# Tuning a minibinder against the DsbD N-terminal domain

The target is a thiol:disulfide interchange protein DsbD N-terminal domain-containing protein from Flavobacteriales.

Target sequence: MKSFYSIIYLFIYQVSFSQHPVNWTINYSPQKKIVIFNATIDSNWHLYAVNVPFPNEGPLPTIIEFEKQKNYLLKGKVLQERPITKYDKGFGTKVAYYKNKTSFYQKIKPLKSSFEISGVVKYMVCDNSQCLALEKEFNMAFNHQD

Starting minibinder sequence: MEFKFRFSYQWFLSNYYSQDEKTKEELAEKLIEKSKEFIESKGGEYYYENGNYIFSFDRKYAKEFLRLLRQ

Structure prediction before any mutation:
Amino acid sequence: MKSFYSIIYLFIYQVSFSQHPVNWTINYSPQKKIVIFNATIDSNWHLYAVNVPFPNEGPLPTIIEFEKQKNYLLKGKVLQERPITKYDKGFGTKVAYYKNKTSFYQKIKPLKSSFEISGVVKYMVCDNSQCLALEKEFNMAFNHQD
Amino acid sequence: MEFKFRFSYQWFLSNYYSQDEKTKEELAEKLIEKSKEFIESKGGEYYYENGNYIFSFDRKYAKEFLRLLRQ
């Protein structure tokens, strides 16, 4: 009665890690008529802004693209919170980014009581040694009662 | 110093989202091939893992690489 052994789980010590350093929560406020893009950013990572000092140089900015709008219009540009700005030696340019959390805002004008807000957030997030180019799709259906 | 850029295949497709699916794939693959050629020309490496292209190269080429991706 002895050898019992034991399931030896071969722990493969692979740090198998899914690199999703930004968690998005995307909502619509019917009262304010604003789509709100909330980003929660993991420690040691930073997310680049929508409006950056030199958009054709350096890290890729955040781009929020809306699908062809039926029954609503976009009002103005995407609004952002005040980012951290500094010169980045690695990219050789001034950059604008966020740590921990931020929000972006898109005002809309509904044209009908029923509409669908969809699109994609394309973004770049970096730590000290790597950058990820990722995307977050969104789709929200809204139906106001007459 | 070595630096890594990680791009999902879906990110490459997203550059051409207004095209039909076949054209989107063709254009994305062309950009991927241009990226590979650039990285190799600078002594870097690339590989594909779990739906992502990883490009490793000397950080001094990062600005030029990002410009290529904006085309």

Nothing here has been measured: all structures and outcomes are computed predictions.

## The paired strand and the target loop

Is predicted binding to the target worse or better with the binder mutation R6T? Better. Position 6 lies in the binder's first strand. Like arginine, threonine forms backbone hydrogen bonds with target C131 and A133 and rests against L132, so the contacts do not explain the gain. Threonine generally favors strands and may steady this pairing. R6T is kept.

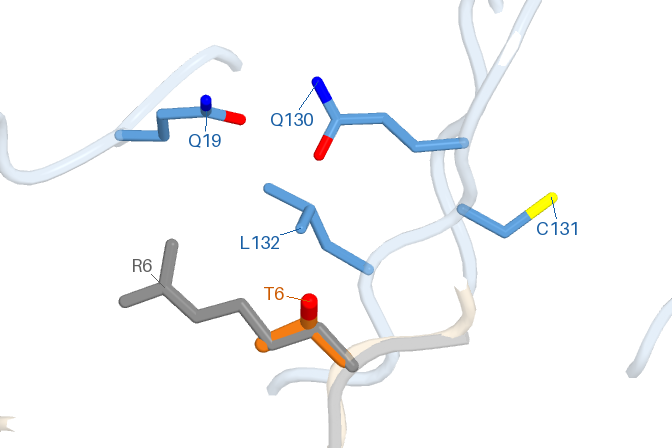
Binder R6T, with the old side chain in gray, the new one in orange, and target Q19, Q130, C131 and L132 in blue. Only one of the repeated predictions is pictured each time, with dashes for its possible hydrogen bonds; a bond that most other predictions lack is treated as absent in the text.

Do K4H and R70L together weaken or strengthen predicted binding? They weaken it greatly. On the binder's strand, H4 keeps the backbone bonds to target S129 and C131 but loses contact with Q130. In the binder's third helix, R70 hydrogen-bonds to the backbone of target loop residues P55, E57, G58 and P59. A leucine side chain cannot make those bonds and meets only target L60. That is the likelier cause, although the mutations are not tested separately. Both are dropped.

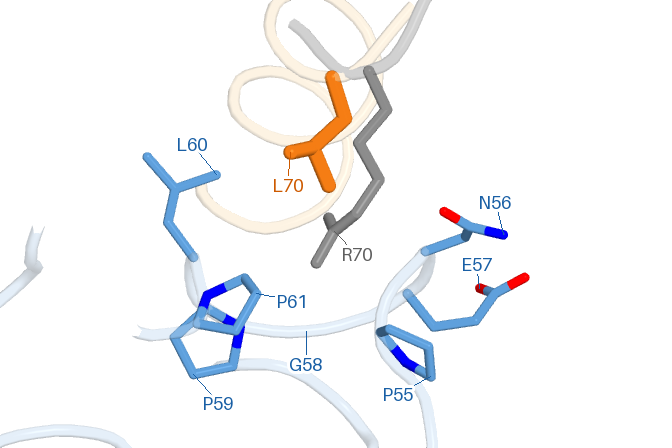
Binder R70L beside the target loop from P55 to P61.

## The strand and its neighboring helices

Say we put F3I and W11F into the binder: gain, loss or no real change in predicted binding? A gain. On the strand, F3 lies against target S129, Q130 and C131, whereas I3 only grazes the surface. In the binder's first helix, F11 covers target L60 and A133 as tryptophan does. The contacts offer no clear explanation, and neither mutation can take sole credit. Both carry forward.

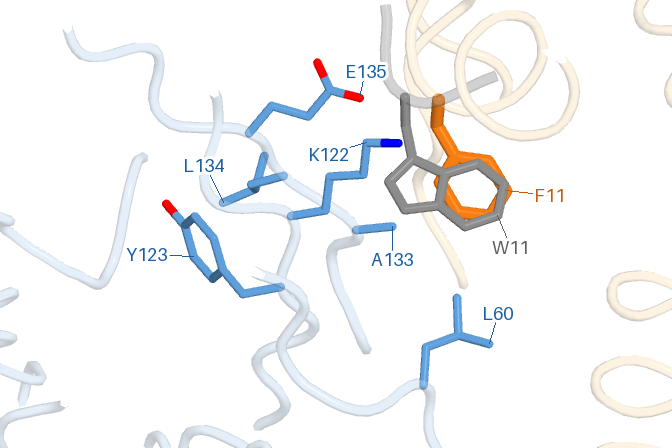
Binder W11F among target L60, K122, Y123, A133, L134 and E135.

Is the F7G and R67F mutant predicted to be a stronger binder than the best design so far, or a weaker one? A weaker one. Glycine removes the strand's ring from target M124 and A133, and binder F5 loses contact with target F91 and C131. In the third helix, R67F trades a salt bridge with target E57 for a faint touch on N56. Lost packing, a more flexible strand or the missing charge pair could each contribute. Neither mutation stays.

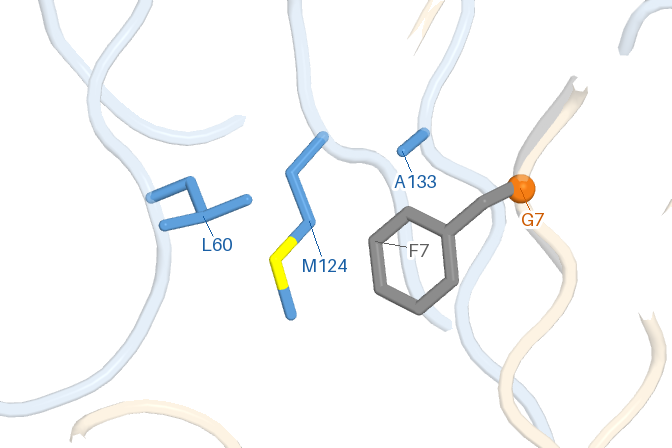
Binder F7G near target L60, M124 and A133.

Could you say whether Q10G with N15K is a favorable change? Yes, it is predicted to be favorable. Both lie in the binder's first helix. Position 10 skims target E135 before and after, while K15 brushes target K122 where asparagine has no lasting contact. The gain may be indirect: binder S8 now forms a backbone bond with target A133 and a hydrogen bond to E135, and binder F11 reaches target K122. Both mutations are kept.

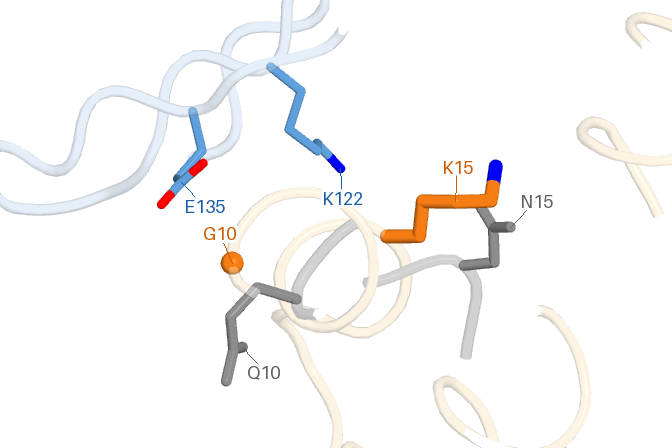
Binder Q10G and N15K with target K122 and E135.

Do F11M and K63R leave predicted binding intact? No, they impair it severely. Binder F11 sits among target L60, K122, A133 and L134, with a backbone hydrogen bond to E135. Methionine loses that bond and the contacts with target L60 and L134, and binder S8 loses its new bonds too. In the third helix, R63 keeps lysine's contact with target F91 and adds a salt bridge to E57, without rescuing the mutant. A flexible chain may fill the site at position 11 less well than a flat ring. Both are discarded.

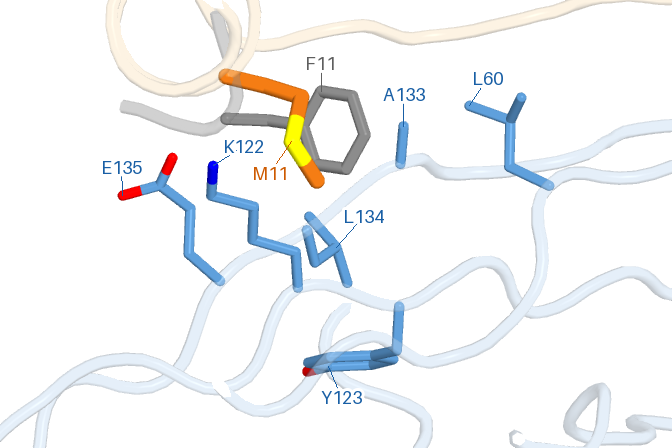
Binder F11M with target L60, K122, A133, L134 and E135.

Is modelled binding worse or better with I3L and A62P? Worse. In the best design so far, binder I3 and A62 both lean on target F91. Their replacements give that up, leaving only glancing contacts with target S129 and G90. Proline also lacks a backbone hydrogen-bond donor and may disturb the third helix. The pair is set aside.

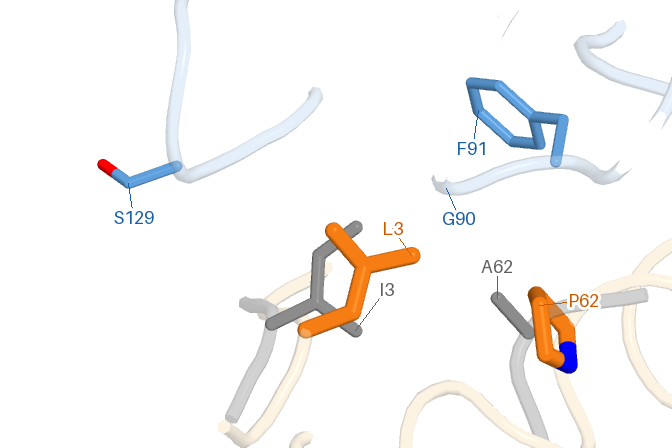
Binder I3L and A62P near target G90, F91 and S129.

Do S14Y and Y17H weaken or strengthen computed binding? They weaken it sharply. In the binder's first helix, S14 fits against target V120 and K122, with a backbone hydrogen bond to the latter. Tyrosine retains only the contact with target K122. In the following binder loop, Y17 spans target E65, E67, G119 and V120 and hydrogen-bonds to E67, while histidine finds no stable partner. Crowding at 14, lost coverage at 17 or both may be responsible. Neither is retained.

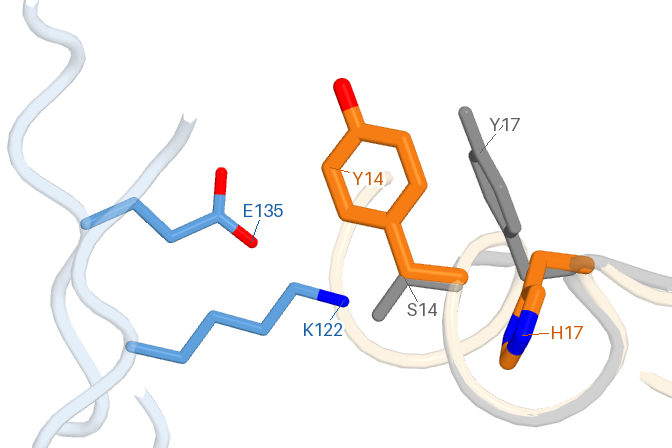
Binder S14Y and Y17H with target K122 and E135, the old binder laid onto the new pose.

Say we introduce F7V and S14A: gain, loss or no real change? A predicted gain. Binder V7 keeps the contact with target A133, and binder A14 preserves serine's packing and backbone bond at target V120 and K122. Binder I3 and F5 even lose contact with target F91, and binder R67 loses its salt bridge, so the contacts do not account for the result. Valine's preference for strands and alanine's for helices may help. Both carry forward.

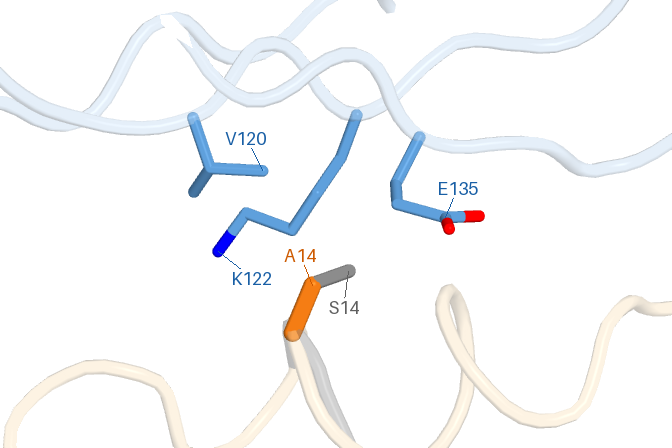
Binder S14A beside target V120, K122 and E135.

## The start of the strand and the first helix

Is the mutant with I3L alone a stronger binder than the best design so far, or a weaker one? Neither; it is predicted to bind equivalently. Binder I3 lightly touches target S129, Q130 and C131. Leucine settles against target Q130, while binder K4 loses its backbone bond to target S129. This suggests that A62P drives the earlier loss, although the rest of the binder has since changed. I3 stays.

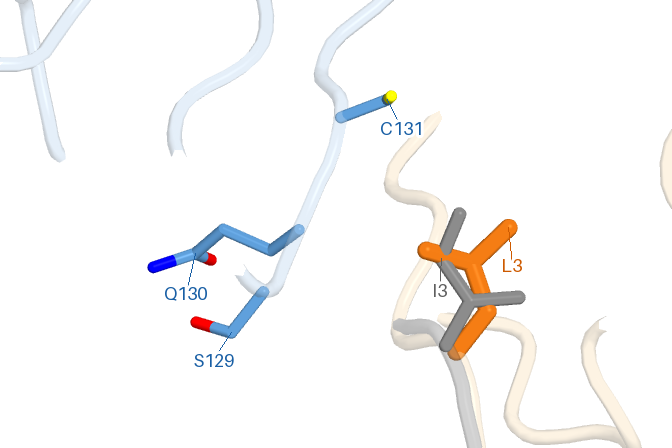
Binder I3L alongside target S129, Q130 and C131.

Would you call F11Y with Y17R a favorable change? It is predicted to be neutral. Binder Y11 reproduces phenylalanine's contacts, consistent with a site that suits aromatic rings. Binder R17 gives up target E65 and G119 but stays against E67 and V120 and forms salt bridges with E67 and E137. Charge pairing may offset both the smaller footprint and the loss of binder A14's backbone bond. Neither mutation is adopted.

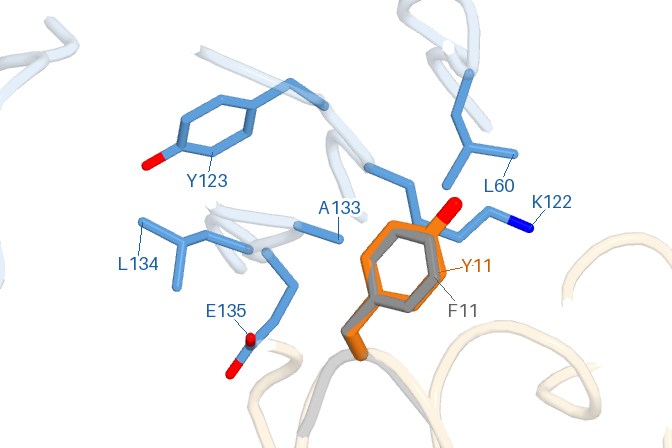
Binder F11Y among target L60, K122, A133, L134 and E135.

Do T6V and F11V leave modelled binding intact? No, they impair it greatly. Binder V6 keeps threonine's strand pairing and its contact with target L132. Binder V11 still meets target A133 and L134 but no longer reaches L60 or K122. The binder shifts, its A14 leaving target V120 and its Y17 leaving target G119. As with methionine, the missing ring is the likely problem, though a second mutation again prevents certainty. Both are dropped.

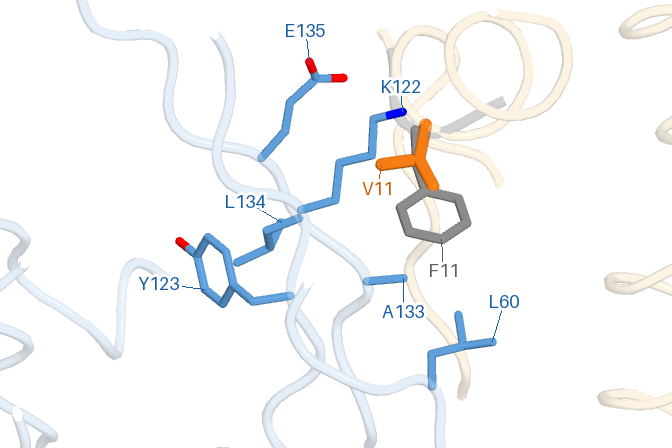
Binder F11V with target L60, K122, A133, L134 and E135.

Is predicted binding worse or better with I3S? Neither; it is about the same. Serine gives up isoleucine's light contacts with target S129, Q130 and C131, and binder K4 again loses its bond to target S129. Since a small polar residue does as well as a hydrophobic one, position 3 appears to contribute little in this design. I3 remains.

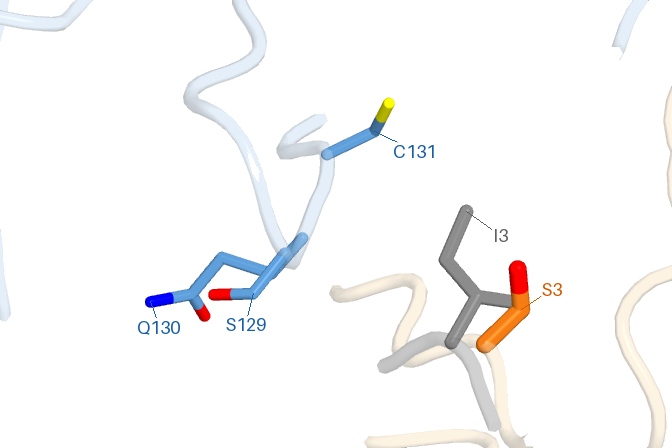
Binder I3S near target S129, Q130 and C131.

Does F5Q weaken or strengthen predicted binding? It weakens it by a wide margin. The ring of binder F5 extends from the strand onto target M124 and C131, whose sulfur-containing side chains suit a nonpolar partner. Polar glutamine holds no lasting contact. The binder moves, losing the bond from its K4 to target S129 and the contact of its L66 with target G58. This lone mutation points to F5 as an anchor, and F5Q is rejected.

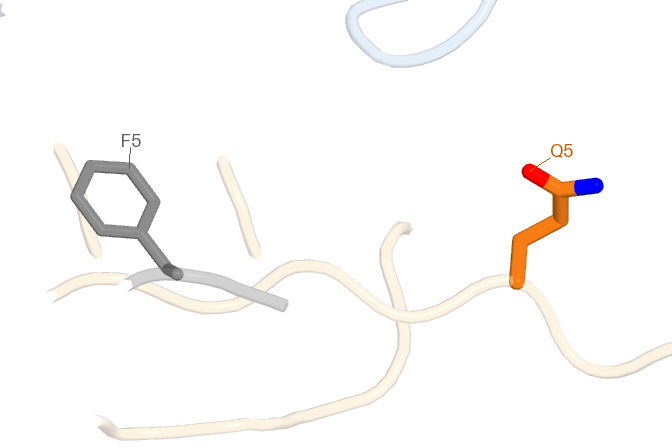
Binder F5Q, with the old binder laid onto the new pose and no target residue close enough to draw.

Say we make F11W and Y17R: gain, loss or no real change? No real change is predicted. Tryptophan keeps phenylalanine's contacts with target L60, K122, A133 and L134 and the backbone bond to E135. Binder R17 again trades some of tyrosine's coverage for a salt bridge with target E67. Alongside R17, tryptophan and tyrosine thus fare alike at 11, suggesting that the choice of ring matters little. The best design so far is unchanged.

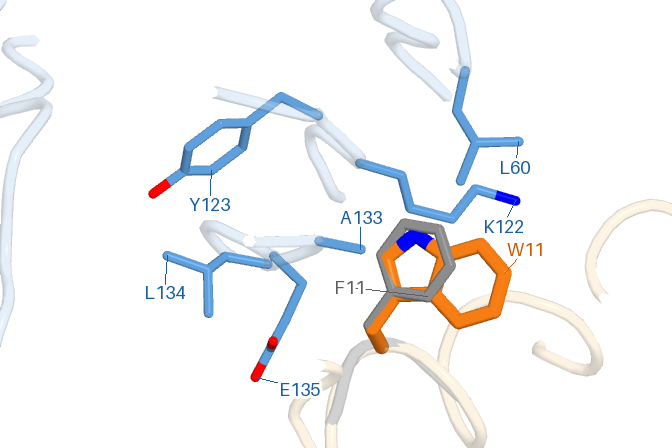
Binder F11W among target L60, K122, A133, L134 and E135.

## The binder loop and the end of the strand

Is the S18H mutant a stronger binder than the best design so far, or a weaker one? Neither; its computed binding is equivalent. In the binder's loop, S18 only brushes target E65, whereas histidine hydrogen-bonds to it. Such a bond may do little more than replace bonds to water. S18H is not kept.

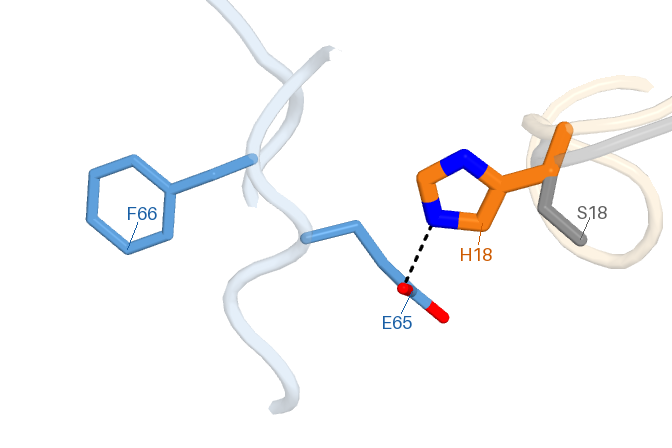
Binder S18H next to target E65 and F66.

Could you say whether I3L with S8N is favorable for binding? The prediction is neutral. Binder L3 again rests on target Q130. Farther along the strand, binder N8 keeps the backbone bond with target A133 but exchanges serine's hydrogen bond to E135 for contact with L134. Binder F11 loses its bond to target E135, while binder A14 and L66 gain contacts with target E135 and P59. These exchanges may cancel out. Neither mutation is adopted.

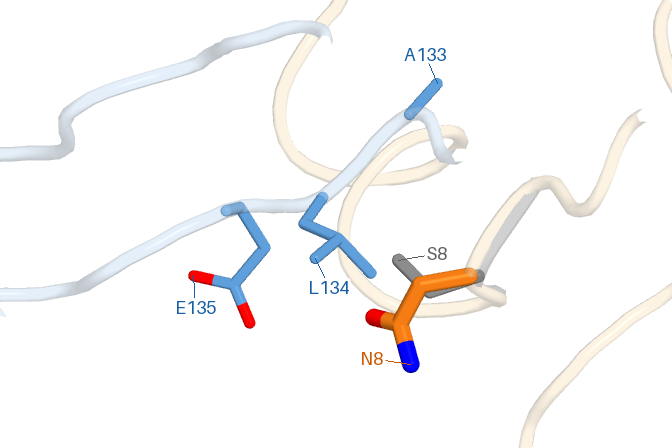
Binder S8N beside target A133, L134 and E135.

## The whole interface

The best design overall carries F3I, R6T, F7V, Q10G, W11F, S14A and N15K. It is predicted to bind far better than the start, and its interface is modelled with confidence.

Final sequence: MEIKFTVSYGFFLAKYYSQDEKTKEELAEKLIEKSKEFIESKGGEYYYENGNYIFSFDRKYAKEFLRLLRQ

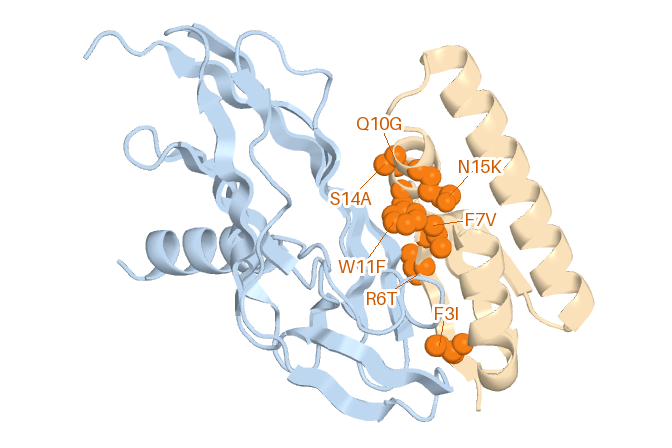
The final complex, with the target in pale blue, the binder in pale orange and side chains that differ from the start as orange spheres.

The predictions favor a binder strand, from position 4 to 8, whose backbone pairs with target S129, C131 and A133. Its clearest side-chain need is the hydrophobic ring of F5, which covers target M124 and C131. Threonine outperforms arginine at binder position 6, and valine is a good fit at 7. Position 3 accepts isoleucine, leucine or serine.

Beyond the strand, the evidence comes mostly from paired mutations and is less certain. It favors an aromatic ring at binder position 11, reaching target L60 and K122, and a small residue at 14. Binder position 17 takes tyrosine or arginine against the acidic patch around target E67. In the third helix, the favored design keeps A62 and K63 on target F91, L66 and L69 on target L60, and R70 donating hydrogen bonds to the target loop's backbone.

The predictions argue against glutamine at binder position 5 and, more tentatively, against glycine at 7, methionine or valine at 11, bulk at 14, histidine at 17, proline at 62 and leucine at 70. An extra hydrogen bond or salt bridge does not ensure a predicted gain, so preserve the strand pairing, the aromatic anchors and the arginine at 70 first.